Substitutions in an antibody Fv modelled against a cupredoxin domain-containing protein

The target is a cupredoxin domain-containing protein from an unclassified Nonomuraea.

Target sequence: MINVTVNEFSFVIAKRDLAAGTYTFMIDNVGSAPHAMALEGPAVGTQQSDVVDGGKQTEWTVTLQAGTYEVWCPVGNHRAQGMETTLTVK

Starting Fv, with heavy (HC) and light (LC) chains each numbered sequentially: VH: EVKLDETGGGLVQPGRPMKLSCVASGFTRNNYGINWVRQSPEKGLEWVAQIITADDETETYYSDSVKGRFTISRDDSKSSVYLQMNNLRAEDMGIYYCTSKYDEGEYWGQGTLVTVSA VL: DVVMTQTPLSLPVSLGDQASISCRSSQSVVDIDGYSWLHWYLQKPGQSPKLLIYKASNRASGVPDRFSGSGSGTDFTLKISRVEAEDLGVYFCSQALDAPPTFGGGTKLEIK

Co-folded model of the target and the binder:
Amino acid sequence: MINVTVNEFSFVIAKRDLAAGTYTFMIDNVGSAPHAMALEGPAVGTQQSDVVDGGKQTEWTVTLQAGTYEVWCPVGNHRAQGMETTLTVK
Amino acid sequence: EVKLDETGGGLVQPGRPMKLSCVASGFTRNNYGINWVRQSPEKGLEWVAQIITADDETETYYSDSVKGRFTISRDDSKSSVYLQMNNLRAEDMGIYYCTSKYDEGEYWGQGTLVTVSA
Amino acid sequence: DVVMTQTPLSLPVSLGDQASISCRSSQSVVDIDGYSWLHWYLQKPGQSPKLLIYKASNRASGVPDRFSGSGSGTDFTLKISRVEAEDLGVYFCSQALDAPPTFGGGTKLEIK
């Protein structure tokens, strides 16, 4: 279980040093715009959470293998506004 | 229940500062956002600024039209959010609302009028 | 920025009439899940805007079923089946998909 806070336009991921495994991200949208969390790694295609509205929360369970993942918000123009980060899984 | 009340509006000359307050109560969690939205006859409703508290950290965001002139801040001991408006221009006049999306609701204060006149 | 265009600007009605208000966005407001992030607000005289319809067609809590929203993509409609005195005021649409959020210019619903 990993807490992720999203807003306009950042991800705050509570635990970033991850081993390979299955994780549930608790996504808390404290902004006003809708957001989602998308992941893509070298060995896997794009996976993404449901869209979560401002003031609401959602859970997203994903299985991660070792690698470096691109993380971004796929909603609207949010990635272009800087809503992206990376996540390294060992 | 979330309640938002704005104060601090009034008449101000161009180039002068003004500070608006929003008393914000009823939030049951520490992670939430407060926005300022303004309304004028010429431009209608416009988003102005946002302050977000997440994990005891504060982030602030501004529209391009106010960047560098306005500062949004908060004081938790007074349950208040502030909008410091510097170098006010005629285009800044209007009714200013503080707003928030929280749980299943969208909340707006009653608004406070800012008049910019020489 | 996404431009929101409302028509008409003024809509005079008699009580009991049906009213229809149009909102068009300069680009799609549909998210990756297929929902349109188009909202409607009512601002009664002397009051702040209050959420009426969210995500194109969902009534906010306490909103009577005489209000209905429809549309998708870029073209949206708000309908009031039988206008009551409490429905008078200015209606705004807004998009909440792209930053910054933007609003239509408003439609004033008023008595003939």
């Amino acid at each position: 279980m990993i807490n992720v806070t999203v807003n306009e336009f950042s991800f705050v991921i509570a635990k970033r040093d991850l081993a390979a495994g299955t994780y549930t991200f608790m996504i808390d949208n404290v902004g006003s715009a809708p957001h989602a969390m998308a992941l893509e790694g070298p060995a896997v295609g794009t996976q993404q959470s449901d869209v979560v509205d401002g003031g609401k929360q959602t859970e997203w369970t994903v299985t991660l293998q070792a690698g470096t993942y691109e993380v971004w918000c796929p909603v609207g123009n949010h990635r272009a506004q800087g809503m992206e980060t990376t996540l390294t899984v060992k | 229940e979330v309640k938002l009340d704005e104060t601090g509006g009034g008449l101000v000359q161009p180039g002068r500062p003004m500070k608006l307050s929003c008393v914000a109560s009823g939030f049951t969690r520490n992670n939430y956002g407060i926005n300022w939205v303004r309304q004028s006859p010429e431009k209608g409703l416009e988003w102005v600024a946002q302050i977000i508290t997440a994990d005891d950290e504060t982030e602030t965001y501004y529209s391009d039209s106010v960047k560098g002139r306005f500062t949004i801040s908060r004081d938790d001991s007074k349950s208040s959010v502030y909008l410091q408006m510097n170098n006010l221009r005629a285009e800044d006049m209007g009714i200013y609302y503080c707003t928030s999306k929280y749980d299943e609701g969208e909340y707006w204060g009653q608004g406070t009028l800012v008049t910019v006149s020489a | 920025d996404v431009v929101m265009t409302q028509t008409p600007l003024s809509l005079p009605v008699s009580l009991g009439d049906q009213a229809s208000i149009s909102c068009r966005s300069s680009q799609s407001v549909v998210d990756i899940d297929g929902y349109s992030w188009l909202h409607w607000y009512l601002q009664k005289p002397g009051q702040s805007p209050k959420l009426l319809i969210y995500k194109a067609s969902n009534r906010a809590s306490g909103v009577p079923d005489r209000f209905s929203g429809s549309g998708s993509g870029t073209d949206f409609t708000l309908k009031i089946s039988r206008v009551e005195a409490e429905d008078l005021g200015v209606y705004f649409c807004s998009q909440a998909l792209d930053a910054p959020p933007t609003f239509g210019g408003g439609t004033k619903l008023e008595i003939k």

All structures and outcomes below are computed predictions, plausible but untested by experiment.

The first variant changes LC Asp33 to Ile and LC Ala99 to Asn. Asp33, in CDR-L1, hydrogen-bonds to the backbone of target Val51 and lies near the like-charged Asp50; Ala99, in CDR-L3, contacts target Phe9 and Asn77. Predicted affinity falls sharply from the starting design. No reliable complex emerges, so the cause is unclear, although Ile cannot supply a side-chain hydrogen bond.

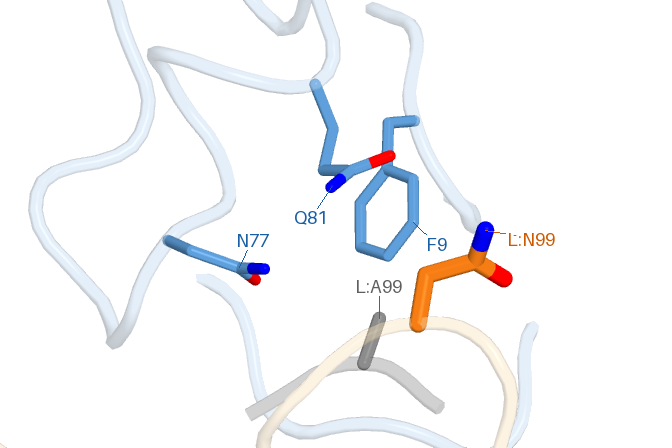
LC Ala99 to Asn near target Phe9, Asn77 and Gln81, with the old side chain gray, the new one orange and target residues blue. Throughout, dashed lines are the polar contacts of just the one model drawn; the text counts only contacts that most of the models share.

The next variant pairs HC Gln50 to Asp with LC Ala96 to Val. Gln50, in CDR-H2, hydrogen-bonds to target Glu8 and Ser32, while Ala96 grazes target Ala33 and Pro34. Predicted binding is essentially unchanged, and the starting design remains the incumbent. Val96 packs against Pro34, but Asp50 trades the hydrogen bonds for a negative charge beside Glu8; the effects may cancel.

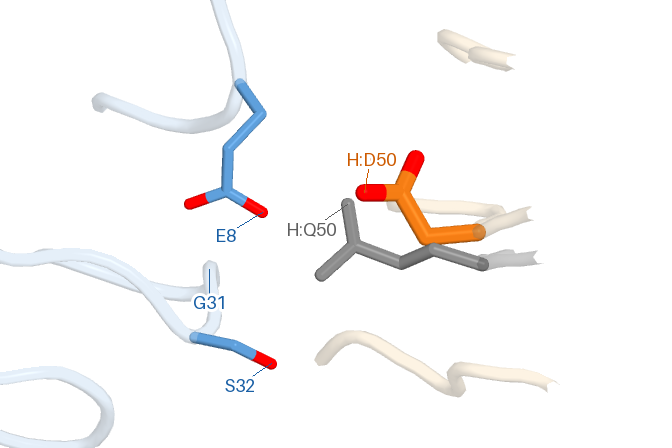
HC Gln50 to Asp near target Glu8, Gly31 and Ser32.

HC Asp55 to Glu lengthens a CDR-H2 residue that only brushes target Thr5 and Val12. The substitution is predicted to improve binding and is carried forward. Glu55 reaches target Ala14, and neighbouring HC Ala54 gains contact with Val12. The extra methylene probably helps the loop settle against this small nonpolar patch.

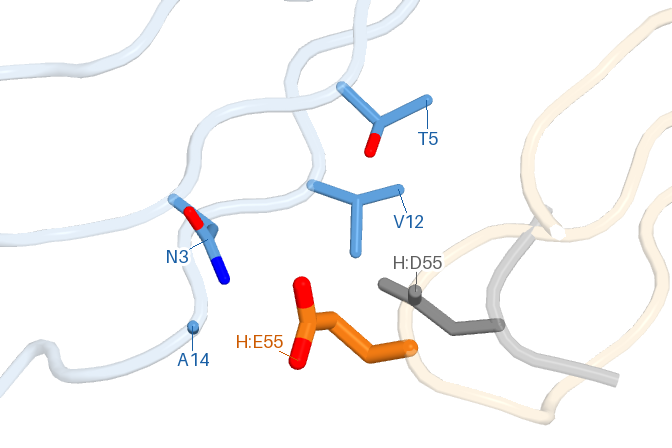
HC Asp55 to Glu near target Asn3, Thr5, Val12 and Ala14.

HC Tyr102 to Ile is combined with LC Trp37 to Met. Tyr102, in CDR-H3, has marginal contact with target Gly55, and the framework residue Trp37 lies against target Pro34 and Asp53. The pair is predicted to impair binding severely, with no dependable binding mode. Both substitutions remove aromatic rings, which may cover the proline or brace the binder's loops.

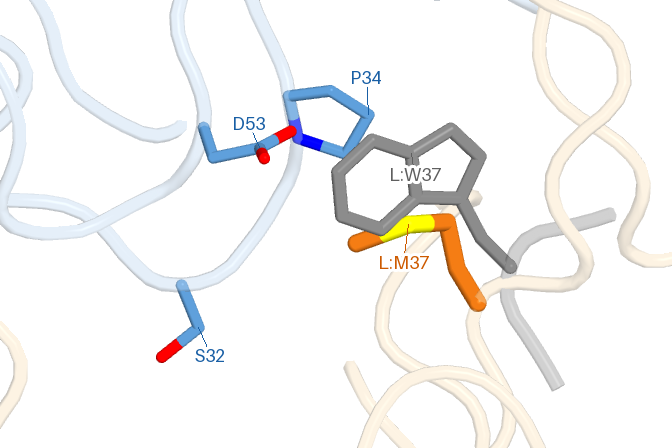
LC Trp37 to Met near target Ser32, Pro34 and Asp53.

HC Gly33 to Met and LC Ala96 to Tyr enlarge residues that skim target Val30 and the Ser32 to Pro34 stretch, respectively. Predicted affinity falls. Met33 packs along target Val30 to Ser32 and Tyr96 against Ser32 and Ala33, but HC Asn31 and Ala54 lose hold of target Thr5. The added bulk may displace contacts that matter more.

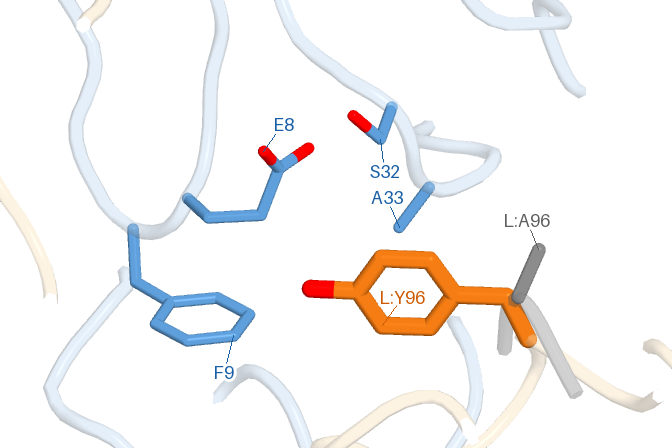
LC Ala96 to Tyr near target Glu8, Phe9, Ser32 and Ala33.

HC Lys101 to Leu alters a CDR-H3 residue that hydrogen-bonds to the backbone of target Ser32, rests against Ser32 and Gly54, and forms a salt bridge with Asp53. Predicted affinity drops steeply, and the complex cannot be placed with confidence. Leucine offers neither charge nor a side-chain donor, so this polar site probably depends on the lysine's amino group.

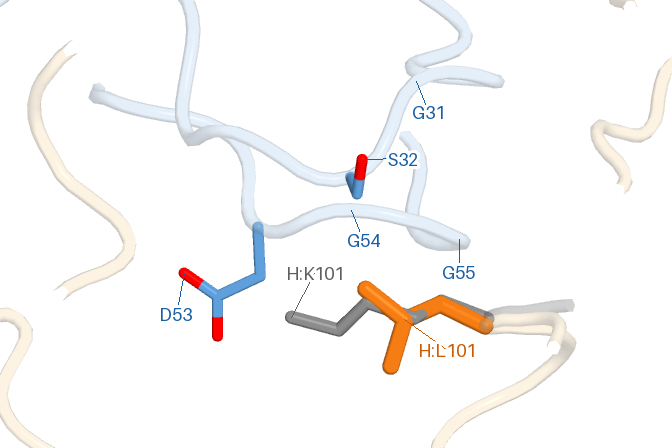
HC Lys101 to Leu near target Ser32, Asp53 and Gly54.

Another variant makes LC Trp37 to Tyr and LC Asp98 to Glu. Trp37 covers target Pro34 and Asp53, while Asp98, in CDR-L3, touches target Asn77 and hydrogen-bonds to its backbone. Predicted affinity rises, and both join the incumbent. Tyr37 stays on Pro34, and Glu98 keeps the hydrogen bond while reaching target Gly76. LC Lys55 takes over the Asp53 salt bridge from HC Lys101. The smaller ring may admit Lys55, though either substitution could drive the gain.

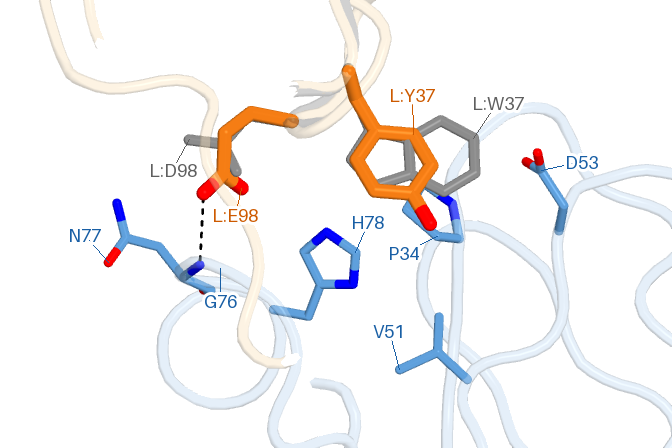
LC Trp37 to Tyr and LC Asp98 to Glu near target Pro34, Asp53, Gly76 and Asn77.

HC Asp103 to Leu is tested with LC Tyr37 to Thr. Asp103, in CDR-H3, makes a backbone-to-backbone hydrogen bond with target Gly55, and Tyr37 sits on target Pro34. Binding is predicted to be far weaker, and no credible complex results. Again a ring is lost at LC position 37, but the leucine could equally disturb CDR-H3.

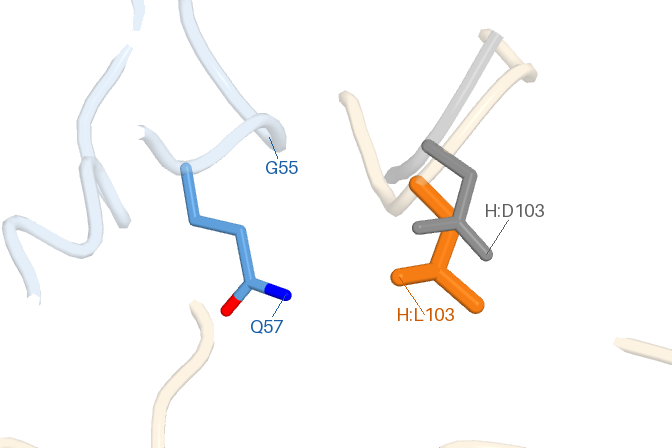
HC Asp103 to Leu near target Gly55 and Gln57.

HC Glu55 to Asp shortens the residue lying on target Val12 and Ala14, while HC Asp103 to Asn neutralizes the one bonded to target Gly55. Together they are predicted to impair binding greatly. Asn103 keeps the backbone bond and adds a hydrogen bond to target Gln57, and Asp55 bonds to target Asn3. However, the binder shifts and loses hydrogen bonds to target Thr5, Glu8 and Ser32, which probably outweighs the additions.

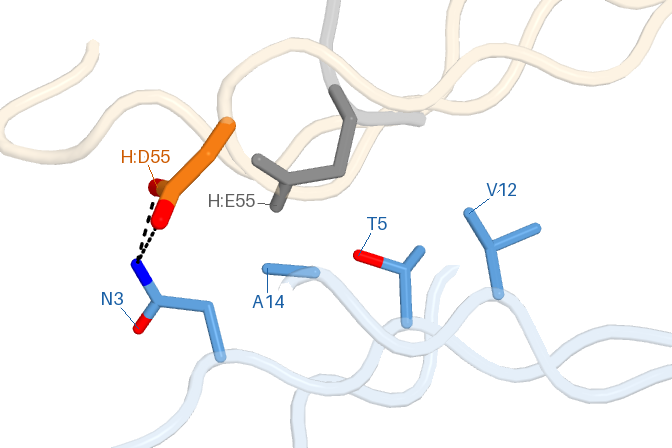
HC Glu55 to Asp near target Asn3, Thr5, Val12 and Ala14.

HC Arg29 to Gln accompanies LC Ala99 to Tyr. Arg29, in CDR-H1, hydrogen-bonds to the backbone of target Gly55, and Ala99 nestles against target Glu8 and Phe9. A large fall in predicted affinity follows. Tyr99 extends to target Gln81, but Gln29 makes no lasting contact and HC Glu55 leaves target Ala14. Losing the arginine's reach or crowding the Phe9 site could be responsible.

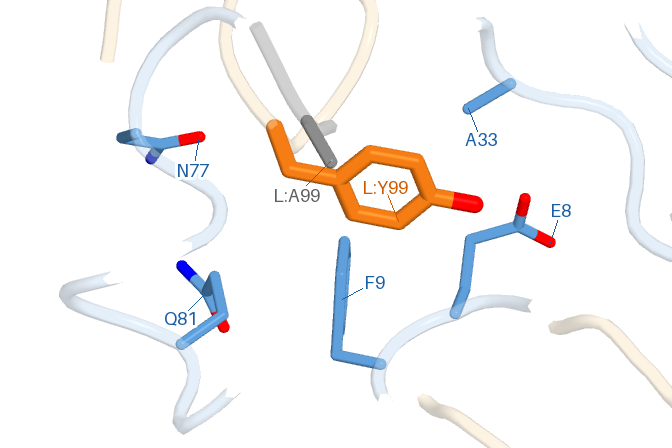
LC Ala99 to Tyr near target Glu8, Phe9 and Gln81, with the old binder superposed on the new pose.

HC Asn31 to Val and HC Ala54 to Ile affect residues that meet at target Thr5: Asn31 hydrogen-bonds to it, and Ala54 packs against it and Val12. Predicted affinity falls heavily. Val31 makes only glancing contact, Ile54 finds no new partners, and hydrogen bonds to target Asn7, Glu8 and Ser32 disappear. Branched side chains may fit poorly against this strand.

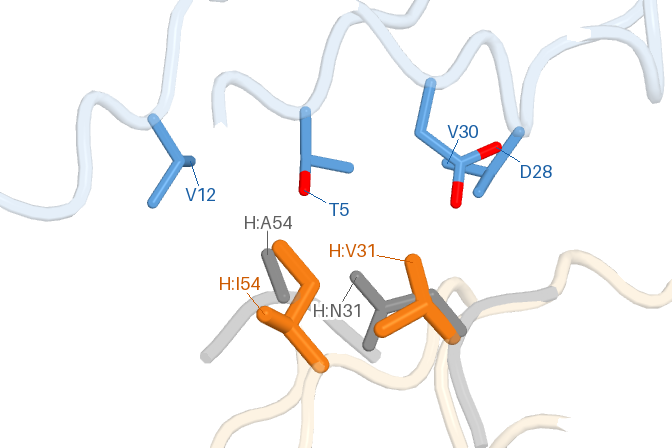
HC Asn31 to Val and HC Ala54 to Ile near target Thr5, Val12, Asp28 and Val30.

HC Ile52 to Val trims a CDR-H2 residue packed against target Asn7 and Val30. The prediction hardly moves, and the incumbent keeps Ile. Valine holds the same partners, suggesting that the extra methyl group contributes little.

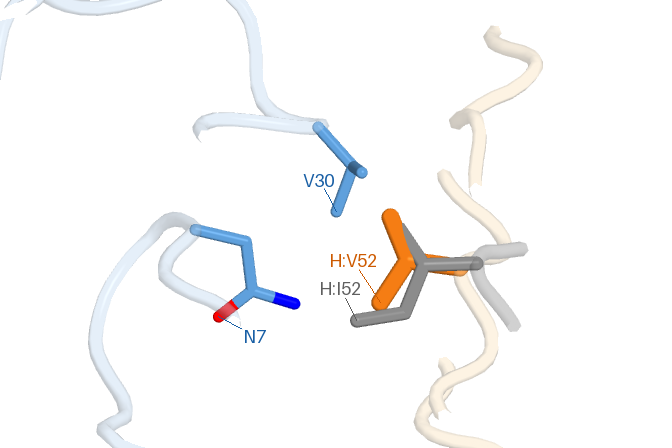
HC Ile52 to Val near target Asn7 and Val30.

HC Glu55 to Arg reverses the charge beside target Val12 and Ala14, and LC Ile32 to Tyr enlarges the CDR-L1 residue on target Val51 and Pro74. This variant is predicted to impair binding substantially. Tyr32 adds contact with target Val75, but Arg55 loses Val12, and LC Glu98 loses its Gly76 contact and Asn77 hydrogen bond. The ring may push the light chain off that target loop, although the arginine may also contribute.

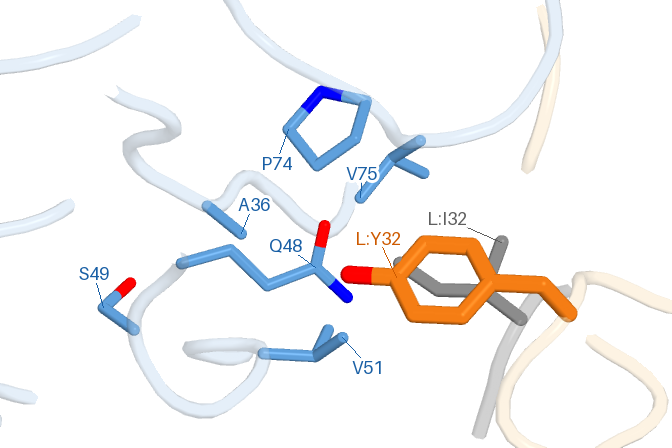
LC Ile32 to Tyr near target Val51, Pro74 and Val75.

LC Ile32 to Ser, made alone, puts a small polar residue at the same Val51 and Pro74 contact. Predicted affinity declines. Ser32 of the LC merely grazes target Gly76 and Asn77, and the binder shifts, breaking HC hydrogen bonds to target Thr5, Glu8 and Ser32. The isoleucine's hydrophobic packing thus appears to steady the whole Fv.

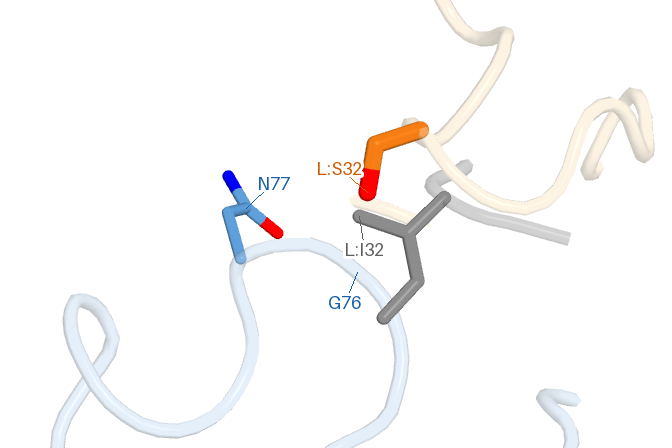
LC Ile32 to Ser near target Gly76 and Asn77, with the old binder superposed on the new pose.

HC Asn31 to Ser and HC Glu59 to Leu replace residues hydrogen-bonded to target Thr5 and Ser10, respectively. The pair is predicted to improve binding and enters the incumbent. Both bonds are lost and the new side chains touch the target only lightly, while HC Arg29 gains packing on target Gln57. These contacts do not readily explain the gain, though removing a negative charge facing an acidic target may help.

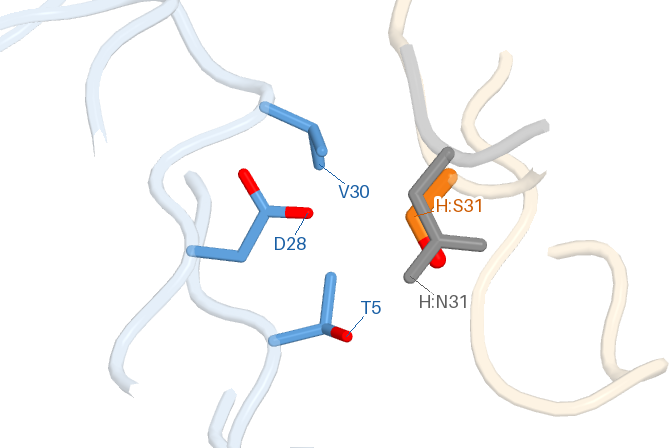
HC Asn31 to Ser near target Thr5, Asp28 and Val30.

HC Gly33 to Tyr is paired with LC Leu97 to Phe. Gly33 lies just within reach of target Val30, and the Leu97 backbone hydrogen-bonds to target His78. Predicted binding weakens drastically, leaving no trustworthy pose. Either ring may be too large for a place where the binder's backbone approaches the target closely.

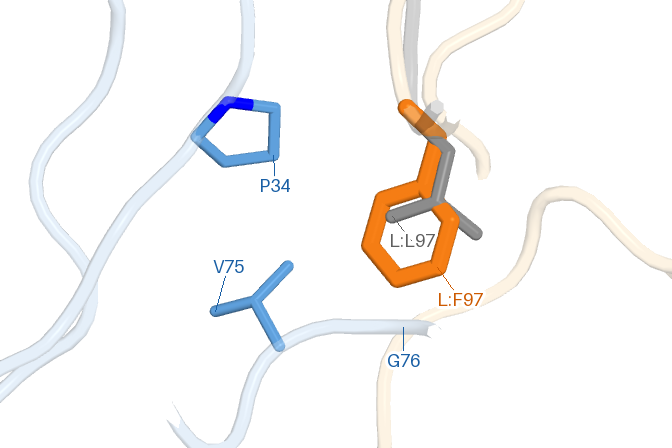
LC Leu97 to Phe near target Pro34, Val75 and Gly76, with the variant superposed on the earlier design's pose.

HC Gly33 to Ala adds a methyl group beside target Val30, and HC Asp103 to Asn revisits the partner of target Gly55. Predicted affinity falls a long way. Ala33 packs on Val30 and Asn103 retains the backbone bond, but HC Gln50 loses target Glu8 and LC Glu98 loses target Gly76. These modest changes scarcely account for the drop. Every variant replacing Gly33 or Asp103 fares worse in prediction, though neither is replaced alone.

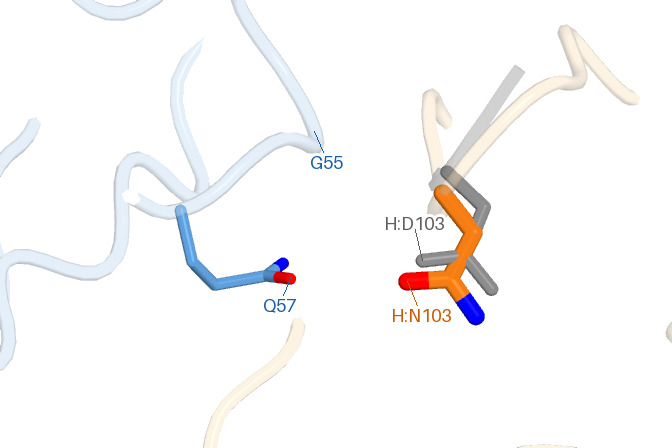
HC Asp103 to Asn near target Gly55 and Gln57.

The best design carries HC Asn31 to Ser, Asp55 to Glu and Glu59 to Leu, with LC Trp37 to Tyr and Asp98 to Glu. Its interface is confidently modelled, and its predicted affinity is far above the start.

Final sequence: VH: EVKLDETGGGLVQPGRPMKLSCVASGFTRNSYGINWVRQSPEKGLEWVAQIITAEDETLTYYSDSVKGRFTISRDDSKSSVYLQMNNLRAEDMGIYYCTSKYDEGEYWGQGTLVTVSA VL: DVVMTQTPLSLPVSLGDQASISCRSSQSVVDIDGYSYLHWYLQKPGQSPKLLIYKASNRASGVPDRFSGSGSGTDFTLKISRVEAEDLGVYFCSQALEAPPTFGGGTKLEIK

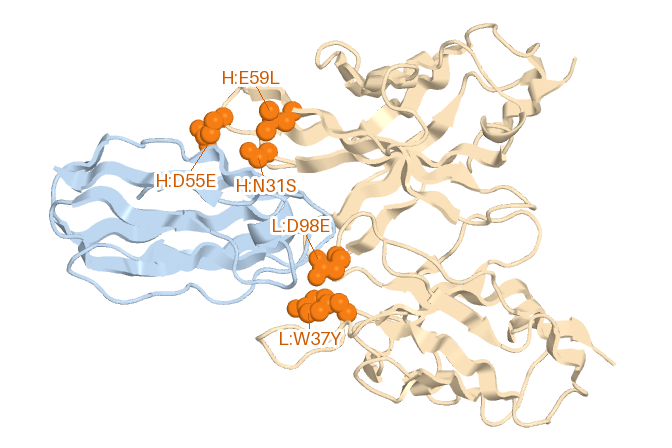
The final complex, with the target pale blue, the binder pale orange and side chains differing from the start as orange spheres.

The predictions favor a binder that holds the target's loop backbones with polar groups and covers its nonpolar patches with modest side chains. The clearest preferences, from single substitutions, are Lys at HC 101 for target Ser32, hydrophobic Ile at LC 32 for Val51 and Pro74, and Glu over Asp at HC 55 for Val12 and Ala14. Either Ile or Val suits HC 52.

Paired substitutions suggest, less firmly, an aromatic ring at LC 37 over target Pro34, Glu at LC 98 along Gly76 and Asn77, HC Arg29 and Asp103 at Gly55, and HC Ser31 with Leu59. In the final model, HC Gln50 hydrogen-bonds to target Asn7 and Glu8, while LC Lys55 and HC Glu104 form salt bridges with Asp53 and Lys56. The predictions favor keeping HC Gly33, HC Ala54 and LC Ala99 small, and avoiding new rings at LC 32, 96 and 97 or any bulk that gains local contact at the cost of hydrogen bonds elsewhere.